A tyrosine on a β-strand gives this site its character: a flat, greasy ring that also carries a polar hydroxyl. Around it the strands offer more aromatic rings, asparagines and charges of both signs, and a nearby loop adds small and greasy residues. The target is a secreted protein from Pseudomonadota, possibly one domain of it, and the binder is a small helical protein of 69 residues. All structures and all binding effects described here are computed predictions, not measurements.

Target: MRHYKLLALAAMFLCGSSFASDVYFVCDTAKGTIKLDENNGVIRYTLSKDRKTEFNYESKGNDYSGFKYNHYSRFQTDYFNVSFVNTGYKYTIFSNYEDESESRGVSVTNLNSKKESVYDCKSVGIDRLSDLSAKLACDKDNALGCE

Starting design: DPALELLMKAALGQADEEQQGQVKELMKEMTIDQRLALKMVFHEAAEAGAEKVDRDELRARLEKVLRMQ

Backbone model:
């Protein structure tokens, strides 16, 4: 019994490295691999191609500033996205379900020209995007709402 | 706002064929999120019916769709 108490303490100490990153979204697109993860309270979006980071964006402060979510859920319909704005572009990571059909990807909108480019996921590694509703502020100016 | 009034007519089932075509053209200039939001507003308005829908609330929702970043 006391022998197992020492082993339990060691196991608890090893679990202390739970500061490892959480991964919310990973998929491959025609532009490269997009990833949305969290390390030590900072949420980060990355686009990587050929093992090089081509672009990244990180949340600000300790309140995940910069990232917002939207969620619309009804019978056979579930729209979820996470968005941020960087230098005149709005990035929207989306996971949309409607009538047994799924659509995942990232859209990039030029806020000046209003032109949208959509990069659908060719393959999806991880989709836990909806977990971010517990951490991010909802965009109340988005008509999709917050659910 | 002409776009807003067009969308109001469409949501209330009062758009003629020319106006329905104008809605389709307007939607081509929308983002994915705008088109999804518009679809949900139209669906909910149709479920409520024109005589029961709150027109001020409908207008505010459609204004949001048009002003989404």
């Amino acid at each position: 019994m006391r022998h197992y108490k020492l082993l339990a303490l060691a196991a608890m100490f090893l679990c202390g490295s739970s500061f490892a990153s959480d991964v919310y979204f990973v998929c491959d697109t025609a532009k490269g691999t997009i990833k949305l993860d969290e390390n030590n309270g900072v949420i980060r979006y990355t686009l990587s191609k050929d093992r090089k980071t081509e672009f990244n964006y990180e949340s600000k402060g300790n309140d995940y500033s910069g990232f917002k979510y939207n969620h619309y859920s009804r019978f056979q319909t579930d729209y979820f996205n996470v968005s941020f704005v960087n230098t005149g572009y709005k990035y929207t990571i989306f996971s949309n379900y409607e009538d047994e059909s799924e659509s995942r990807g990232v859209s990039v909108t030029n806020l000046n020209s209003k032109k949208e480019s959509v990069y659908d996921c060719k393959s999806v590694g991880i989709d836990r995007l909806s977990d971010l509703s517990a951490k991010l502020a909802c965009d109340k100016d988005n008509a999709l709402g917050c659910e | 706002d002409p776009a807003l009034e067009l969308l109001m007519k469409a949501a209330l089932g009062q758009a003629d064929e020319e106006q329905q075509g104008q809605v389709k053209e307007l939607m081509k200039e929308m983002t994915i999120d705008q088109r999804l939001a518009l679809k949900m507003v139209f669906h909910e308005a149709a479920e409520a019916g024109a005589e029961k829908v709150d027109r001020d609330e409908l207008r505010a929702r459609l204004e949001k769709v048009l002003r989404m970043q």

The tyrosine is Y79 of the target. In the starting model, binder helix 3 covers the strands. Its L36 rests against Y79, M40 sits against Y72 and L144, and I32 fits against F94 and V118 while its backbone hydrogen-bonds to E116. Charged and polar contacts surround these: D33 hydrogen-bonds to N81, K39 forms a salt bridge with E98, and E44 pairs with R74 and hydrogen-bonds to Y72. T31, just before the helix, touches E116. A37 lies against A143 and L144 of the target loop, which also meets K64 on helix 4 and M68 in the tail.

The first mutant carries two substitutions, A37S on helix 3 and K64E on helix 4. Its predicted effect is strongly negative, and the starting design stays the working design. Before the change, the small A37 nestles against A143 and L144, while the K64 side chain hydrogen-bonds to the backbone of K140 and lies along D141 and A143. Afterwards neither new side chain is placed with confidence. E64 puts a negative charge near D141, which probably hurts, but the pair does not show how much S37 contributes.

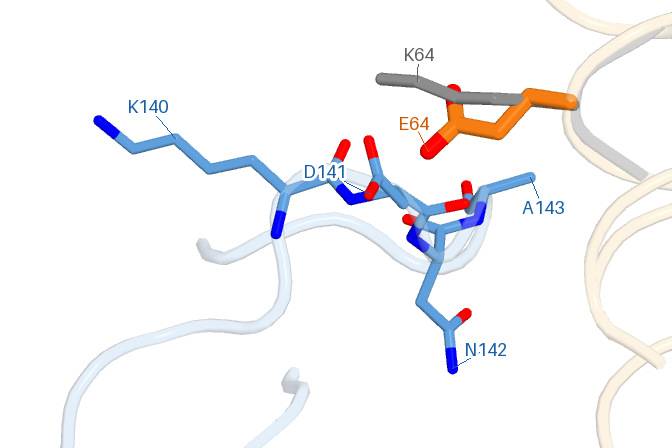
K64E near target residues K140, D141, N142 and A143, with the old side chain in gray, the new one in orange and the target in blue; the variant is laid onto the earlier design's pose. These views use one predicted model apiece and draw its polar contacts as dashes; the text goes by what most predictions agree on, which may be fewer bonds.

Next come K39R, in the middle of helix 3, and M68I, in the tail. This mutant is predicted to bind much more weakly, so both substitutions are dropped. K39 had a salt bridge with E98, and M68 had contacts with N142 and A143; the model gives no reliable position for either replacement. Arginine keeps the positive charge, so charge alone does not explain the loss, and the two substitutions cannot yet be told apart.

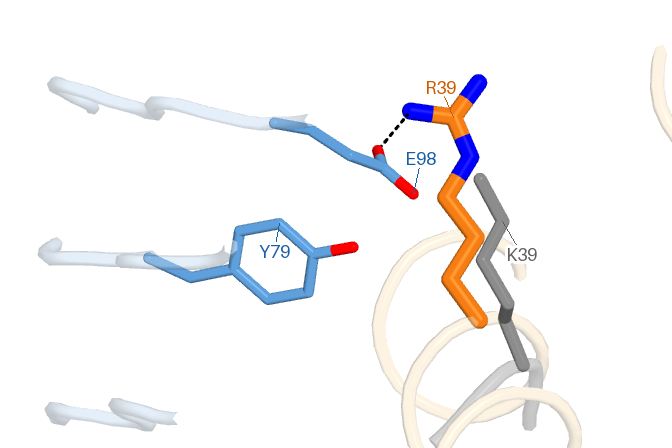
K39R beside target residues Y79 and E98.

K39R is then made by itself. Computed binding goes down, plainly though less drastically than for the pair, and K39 stays. The arginine should still suit E98 by charge, yet its placement remains uncertain. Its greater bulk may be the problem. Since this substitution alone costs less than the pair, M68I probably adds harm of its own.

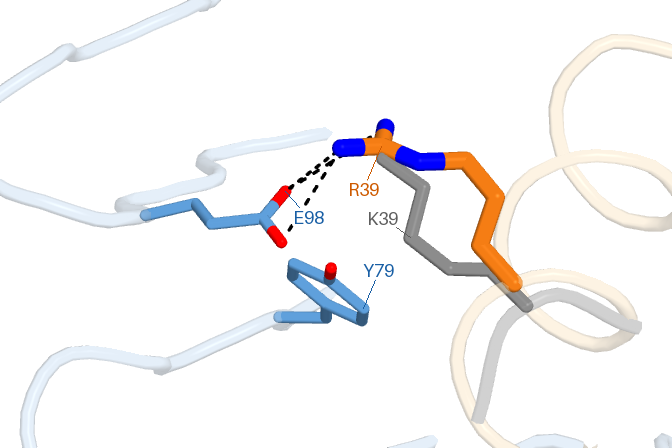
K39R as a single substitution, with target residues Y79 and E98.

The next mutant combines L36Y and E44R, both on helix 3. It is a better predicted binder and becomes the working design. L36 only rested against Y79; Y36 keeps that contact, adds L144 and hydrogen-bonds to N96. E44 gives up its hydrogen bond to Y72 and its salt bridge with R74, and R44 finds no lasting partner, as might be expected with positive R74 nearby. The binder also shifts: I32 gains T92 and S107, and D33 exchanges its hydrogen bond to N81 for a salt bridge with K90, while T31 loses E116 and A37 loses A143. The likeliest gain is a side chain at 36 that is both greasy and polar, though the two substitutions are not separated.

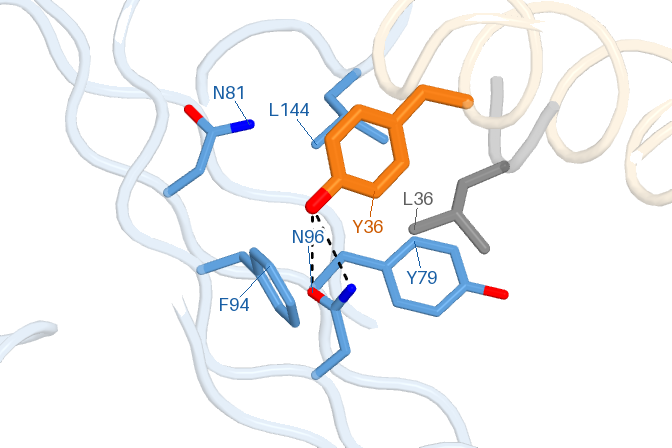
L36Y with target residues Y79, N81, F94, N96 and L144.

Y36F and M40E follow, again on helix 3. Together they are computed to be very unfavorable, and Y36 and M40 are kept. Y36 was touching Y79 and L144 and hydrogen-bonding to N96; M40 was lying among Y72, Y79, A143 and L144. Neither replacement has a dependable position. Phenylalanine has no hydroxyl with which to bond N96, and glutamate brings charge into a largely greasy pocket, so either could plausibly do damage.

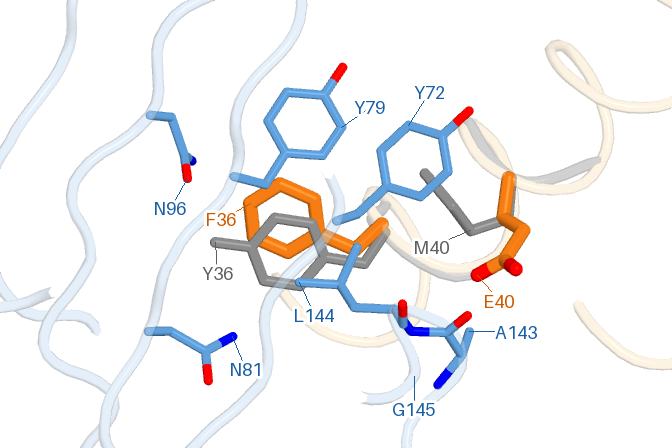
Y36F and M40E near target residues Y72, Y79, N81, N96, A143, L144 and G145, with the variant laid onto the earlier design's pose.

Another mutant has M40Y together with E47H, one helix turn or so further along. Computed binding goes down sharply, and neither substitution is carried forward. E47 had only a marginal contact with R74, whereas M40 was in the middle of its cluster of Y72, Y79, A143 and L144. Both new side chains are left without a trustworthy placement. The rigid, bulky tyrosine ring may not fit where flexible methionine did, but H47 cannot be cleared of blame.

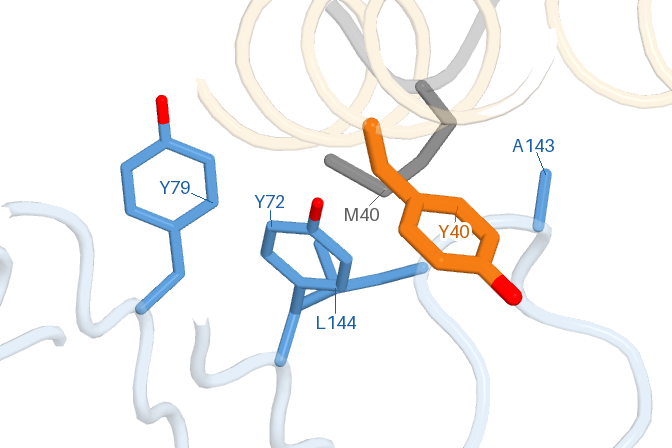
M40Y among target residues Y72, Y79, A143 and L144.

In the next mutant both positions changed earlier become glutamine: Y36Q and R44Q. The predicted effect is positive, and this is the new working design. Q36 keeps the contacts with Y79 and L144 and the hydrogen bond to N96, and adds one to N81. Q44 comes only lightly against Y72, where R44 had nothing steady. Elsewhere T31 regains E116, I32 regains V118 and A37 regains A143, while I32 leaves T92 and S107 and R35 loses a salt bridge with E116. A plausible reason is that the amide of Q36 suits the two asparagines; the share owed to Q44 is unknown.

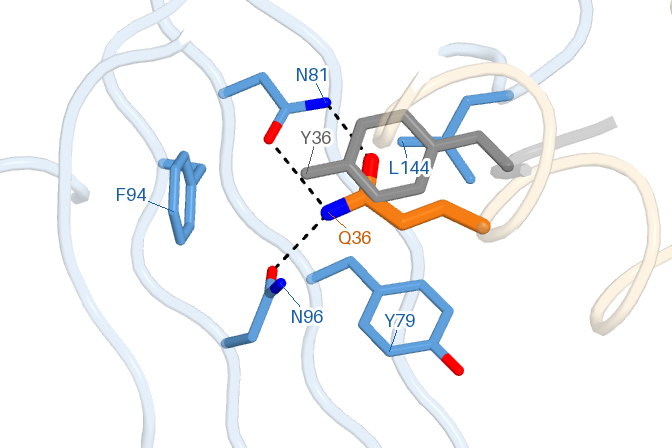
Y36Q with target residues Y79, N81, F94, N96 and L144.

M40Q and K64N are tried together, one on each helix of the interface. The mutant is a much poorer predicted binder, and the working design is unchanged. M40 had been resting on Y72 and L144, and K64 had been reaching the backbone of K140 beside D141 and A143. Confidence in both new side chains is lost. Glutamine is about as long as methionine but polar, and asparagine is shorter than lysine and uncharged; either difference could matter here.

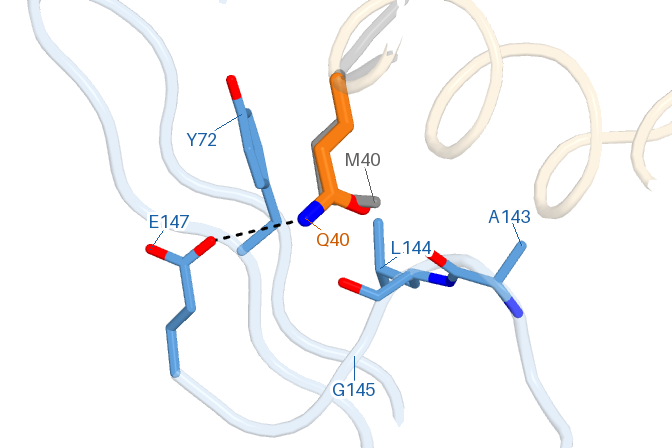
M40Q near target residues Y72, A143, L144, G145 and E147.

T31R, just before helix 3, is paired with H43D, towards the other end of that helix. The pair is predicted to bind far more weakly, and both original residues remain. T31 touches E116, and H43 both hydrogen-bonds to R74 and lies against it. On charge alone, R31 near E116 and D43 near R74 look reasonable, yet neither is confidently placed. The contacts do not explain this result.

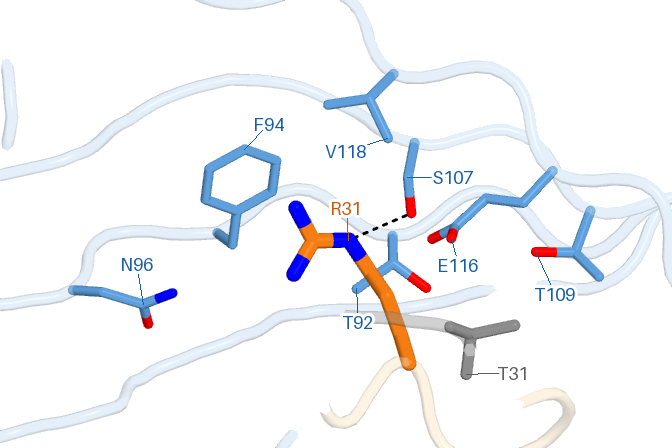
T31R with target residues T92, F94, N96, S107, T109, E116 and V118.

K39I and V65I come next, on helices 3 and 4. They are computed to be strongly unfavorable and are not kept. K39 holds its salt bridge with E98, and V65 makes a small greasy contact with A143; no firm position emerges for either isoleucine. I39 cannot form a salt bridge at all, which probably matters, although the slightly larger side chain at 65 may contribute too.

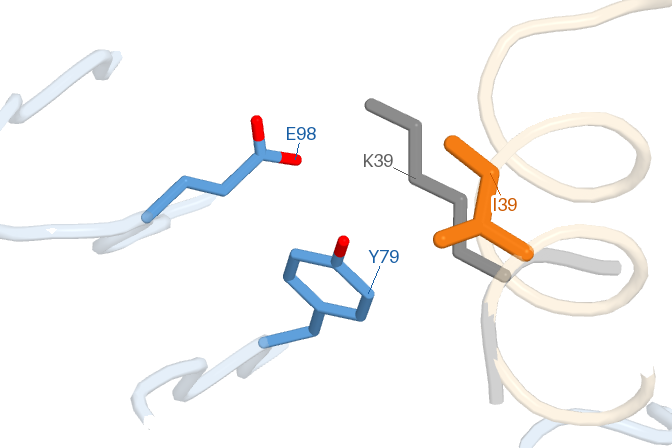
K39I beside target residues Y79 and E98.

I32K and A37L change two greasy positions on helix 3. The predicted effect is heavily negative, so I32 and A37 stay. I32 sits against F94 and V118, with its backbone hydrogen-bonded to E116, and A37 fits against A143 and L144. The replacements have no reliable pose. A charged lysine is a poor match for F94 and V118, and leucine may be too big for the space alanine fills, but the pair leaves their shares open.

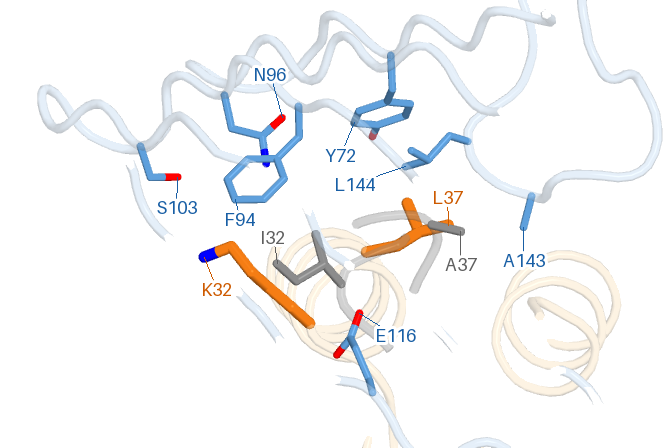
I32K and A37L with target residues Y72, F94, N96, S103, E116, A143 and L144.

K64M and M68S both face the target loop. Computed binding falls steeply, and the working design stands. K64 had its hydrogen bond to the backbone of K140 and its contacts with D141 and A143; M68 was leaning on A143. Neither new side chain settles convincingly. Methionine lacks the charged, hydrogen-bonding end of lysine, and serine offers much less greasy surface than methionine, so both changes plausibly weaken the hold on the loop.

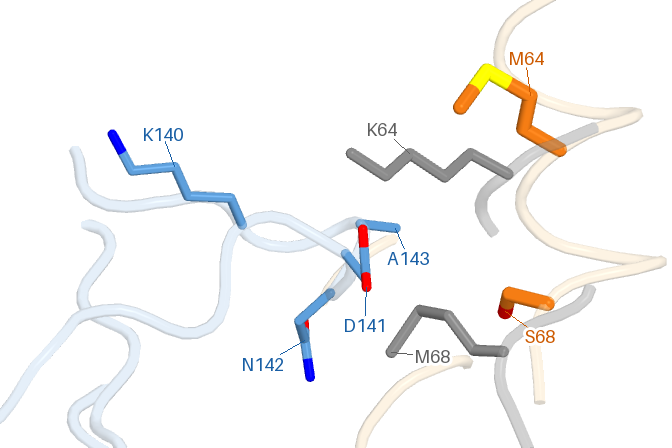
K64M and M68S near target residues K140, D141, N142 and A143.

D33E and K64R each keep the charge of the residue they replace. The mutant comes out level with the working design, which is therefore retained without them. E33 preserves the salt bridge with K90 and the hydrogen bond to N142 that D33 made, and reaches T92 as well. R64 hydrogen-bonds to the backbone of both K140 and D141 and still touches A143. Keeping the charges, and with them most of the contacts, probably accounts for the even result.

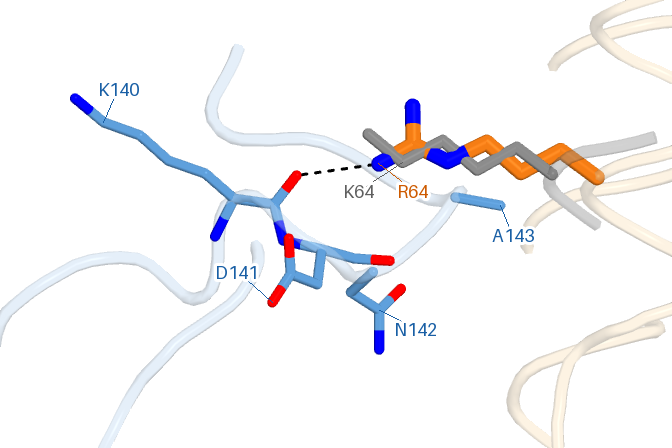
K64R with target residues K140, D141, N142 and A143.

K64I is made alone. It is a far poorer predicted binder, and K64 is kept. This time the model does place the new side chain, and what it shows is a loss: the hydrogen bond to the backbone of K140 and the contact with D141 are gone, leaving a faint touch on A143. D33 also loses its hydrogen bond to N142, and A37 its contact with L144, while K39 gains a little contact with E98. With no second substitution to share the blame, the missing polar, charged end is the likely cause.

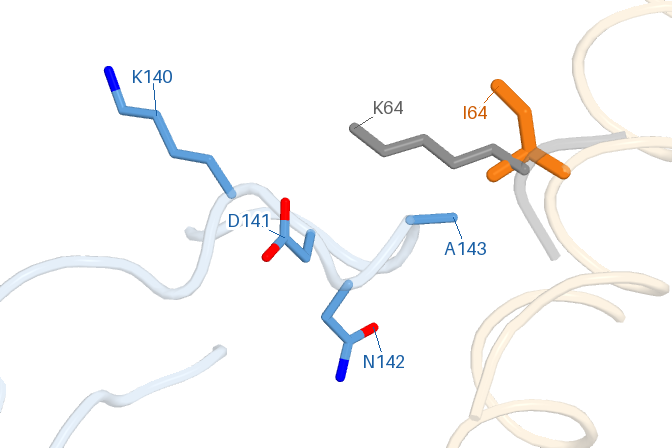
K64I with target residues K140, D141, N142 and A143.

I32V and M68L exchange greasy side chains for other greasy ones. Even so, the mutant is predicted to bind much more weakly, and I32 and M68 remain. I32 fills space against F94 and V118, and M68 touches A143; the substitutes have no well-defined positions. Valine is smaller than isoleucine and may fill that space less well, while leucine is more branched than methionine. Which change costs more is not resolved.

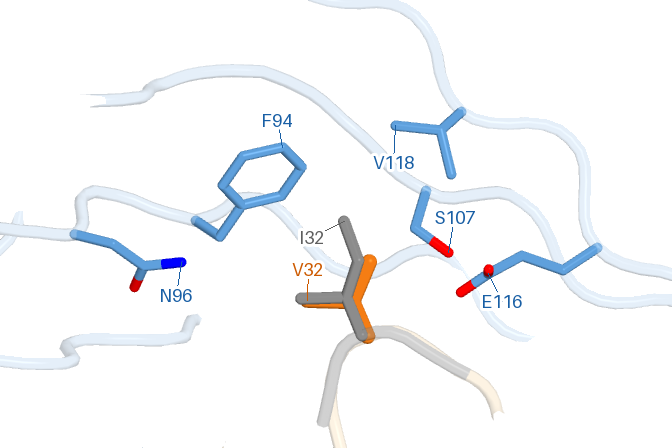
I32V with target residues F94, N96, S107, E116 and V118.

M40Y appears again, now with Q44R. The predicted effect is strongly negative, and M40 and Q44 are retained. M40 lies against Y72 and L144, and Q44 only grazes Y72. Both replacements are uncertainly placed. The tyrosine's bulk is again a possible cause, and R44 brings back a positive charge near R74, so the blame may be shared.

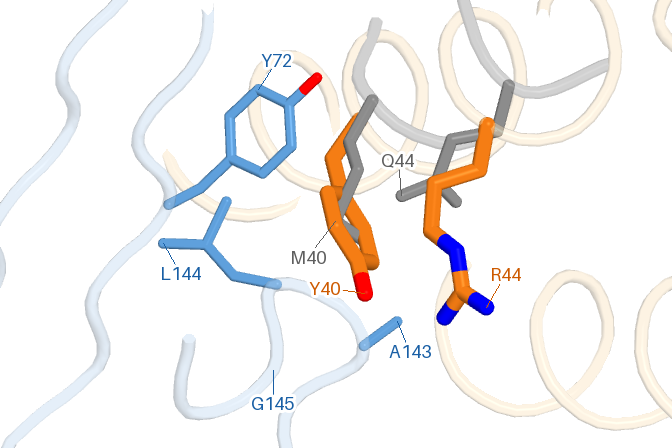
M40Y and Q44R near target residues Y72, A143, L144 and G145.

K39D reverses the charge at position 39. This single substitution is a better predicted binder and enters the working design. K39 was paired with E98. D39 forms a salt bridge with R74 instead, and also touches and hydrogen-bonds to Y79, at the price of sitting near E98, which has the same charge. The backbone of Q69, in the tail, gains a hydrogen bond to K90. The new bonds to R74 and Y79 probably outweigh the repulsion from E98.

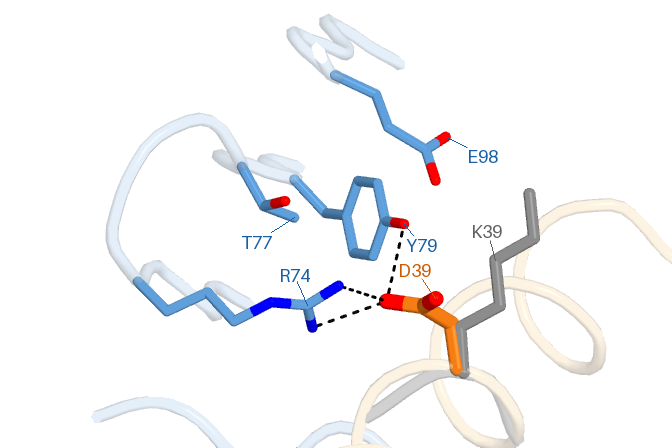
K39D with target residues R74, T77, Y79 and E98.

I32M and Q36E are both on helix 3. Computed binding drops by a wide margin, and neither is carried forward. I32 was holding F94 and V118, and Q36 was touching Y79 and L144 while hydrogen-bonding to N81 and N96. Both new side chains lack a confident position. Glutamate is nearly the shape of glutamine but charged, which may be costly beside greasy L144; methionine, more flexible than isoleucine, may also fit less well.

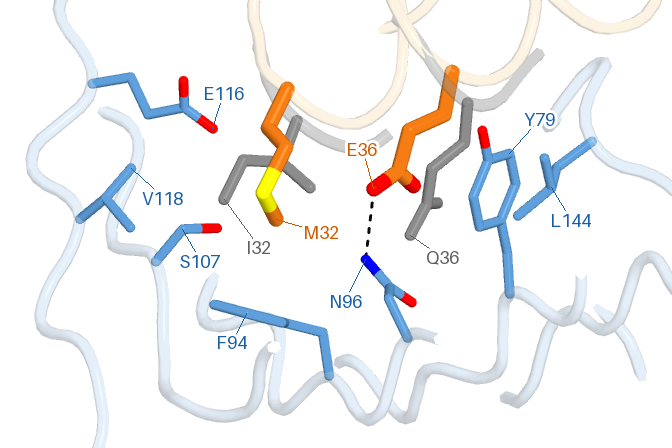
Q36E and I32M with target residues Y79, F94, N96, S107, E116, V118 and L144.

The best predicted binder is therefore the working design that took up K39D. It differs from the starting design by L36Q, K39D and E44Q, and its computed gain over that design is large.

Final design: DPALELLMKAALGQADEEQQGQVKELMKEMTIDQRQALDMVFHQAAEAGAEKVDRDELRARLEKVLRMQ

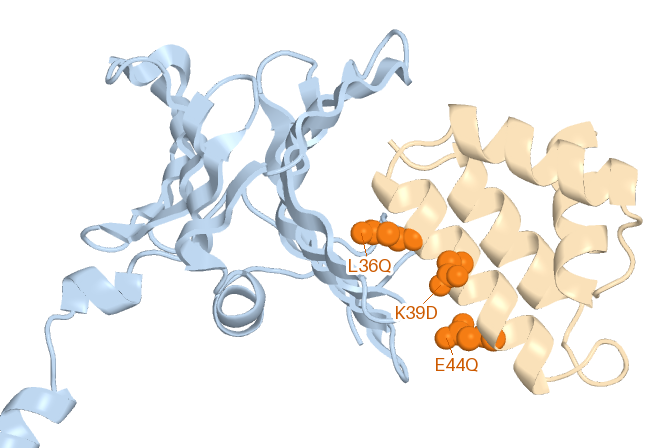
The whole final complex, with the target in pale blue, the binder in pale orange, and the side chains that differ from the start as orange spheres.

For this target, the predictions favor a helix laid across the strands with a greasy side chain near each end of its contact and polar ones between. At 32, isoleucine against F94 and V118 is favored; lysine, valine and methionine all came out much worse, though always alongside another substitution. At 40, methionine against Y72 and L144 is favored over glutamate, glutamine and tyrosine, with the same reservation.

Between them, position 36 meets Y79, N81 and N96. A neutral side chain that can both touch the ring and hydrogen-bond is favored there: tyrosine and then glutamine appeared in improved designs, while phenylalanine and glutamate appeared in much poorer ones. Position 39 has the clearest evidence, since aspartate, bonded to R74 and Y79, improved the prediction alone, and arginine alone worsened it. A greasy isoleucine there also fared badly, in a pair.

Against the loop, position 64 favors a long, positively charged side chain that reaches the backbone of K140. Isoleucine alone was far worse, glutamate, asparagine and methionine failed in pairs, and arginine was tolerated alongside D33E. That same mutant suggests that position 33 needs a negative charge facing K90, whether on aspartate or glutamate. Small alanine at 37 and flexible methionine at 68 are best left alone on present evidence, though no substitution at either was tested by itself. What to avoid, on these predictions, is charge against the greasy patches, extra bulk beside A143 and L144, and the loss of a polar group that already has a partner.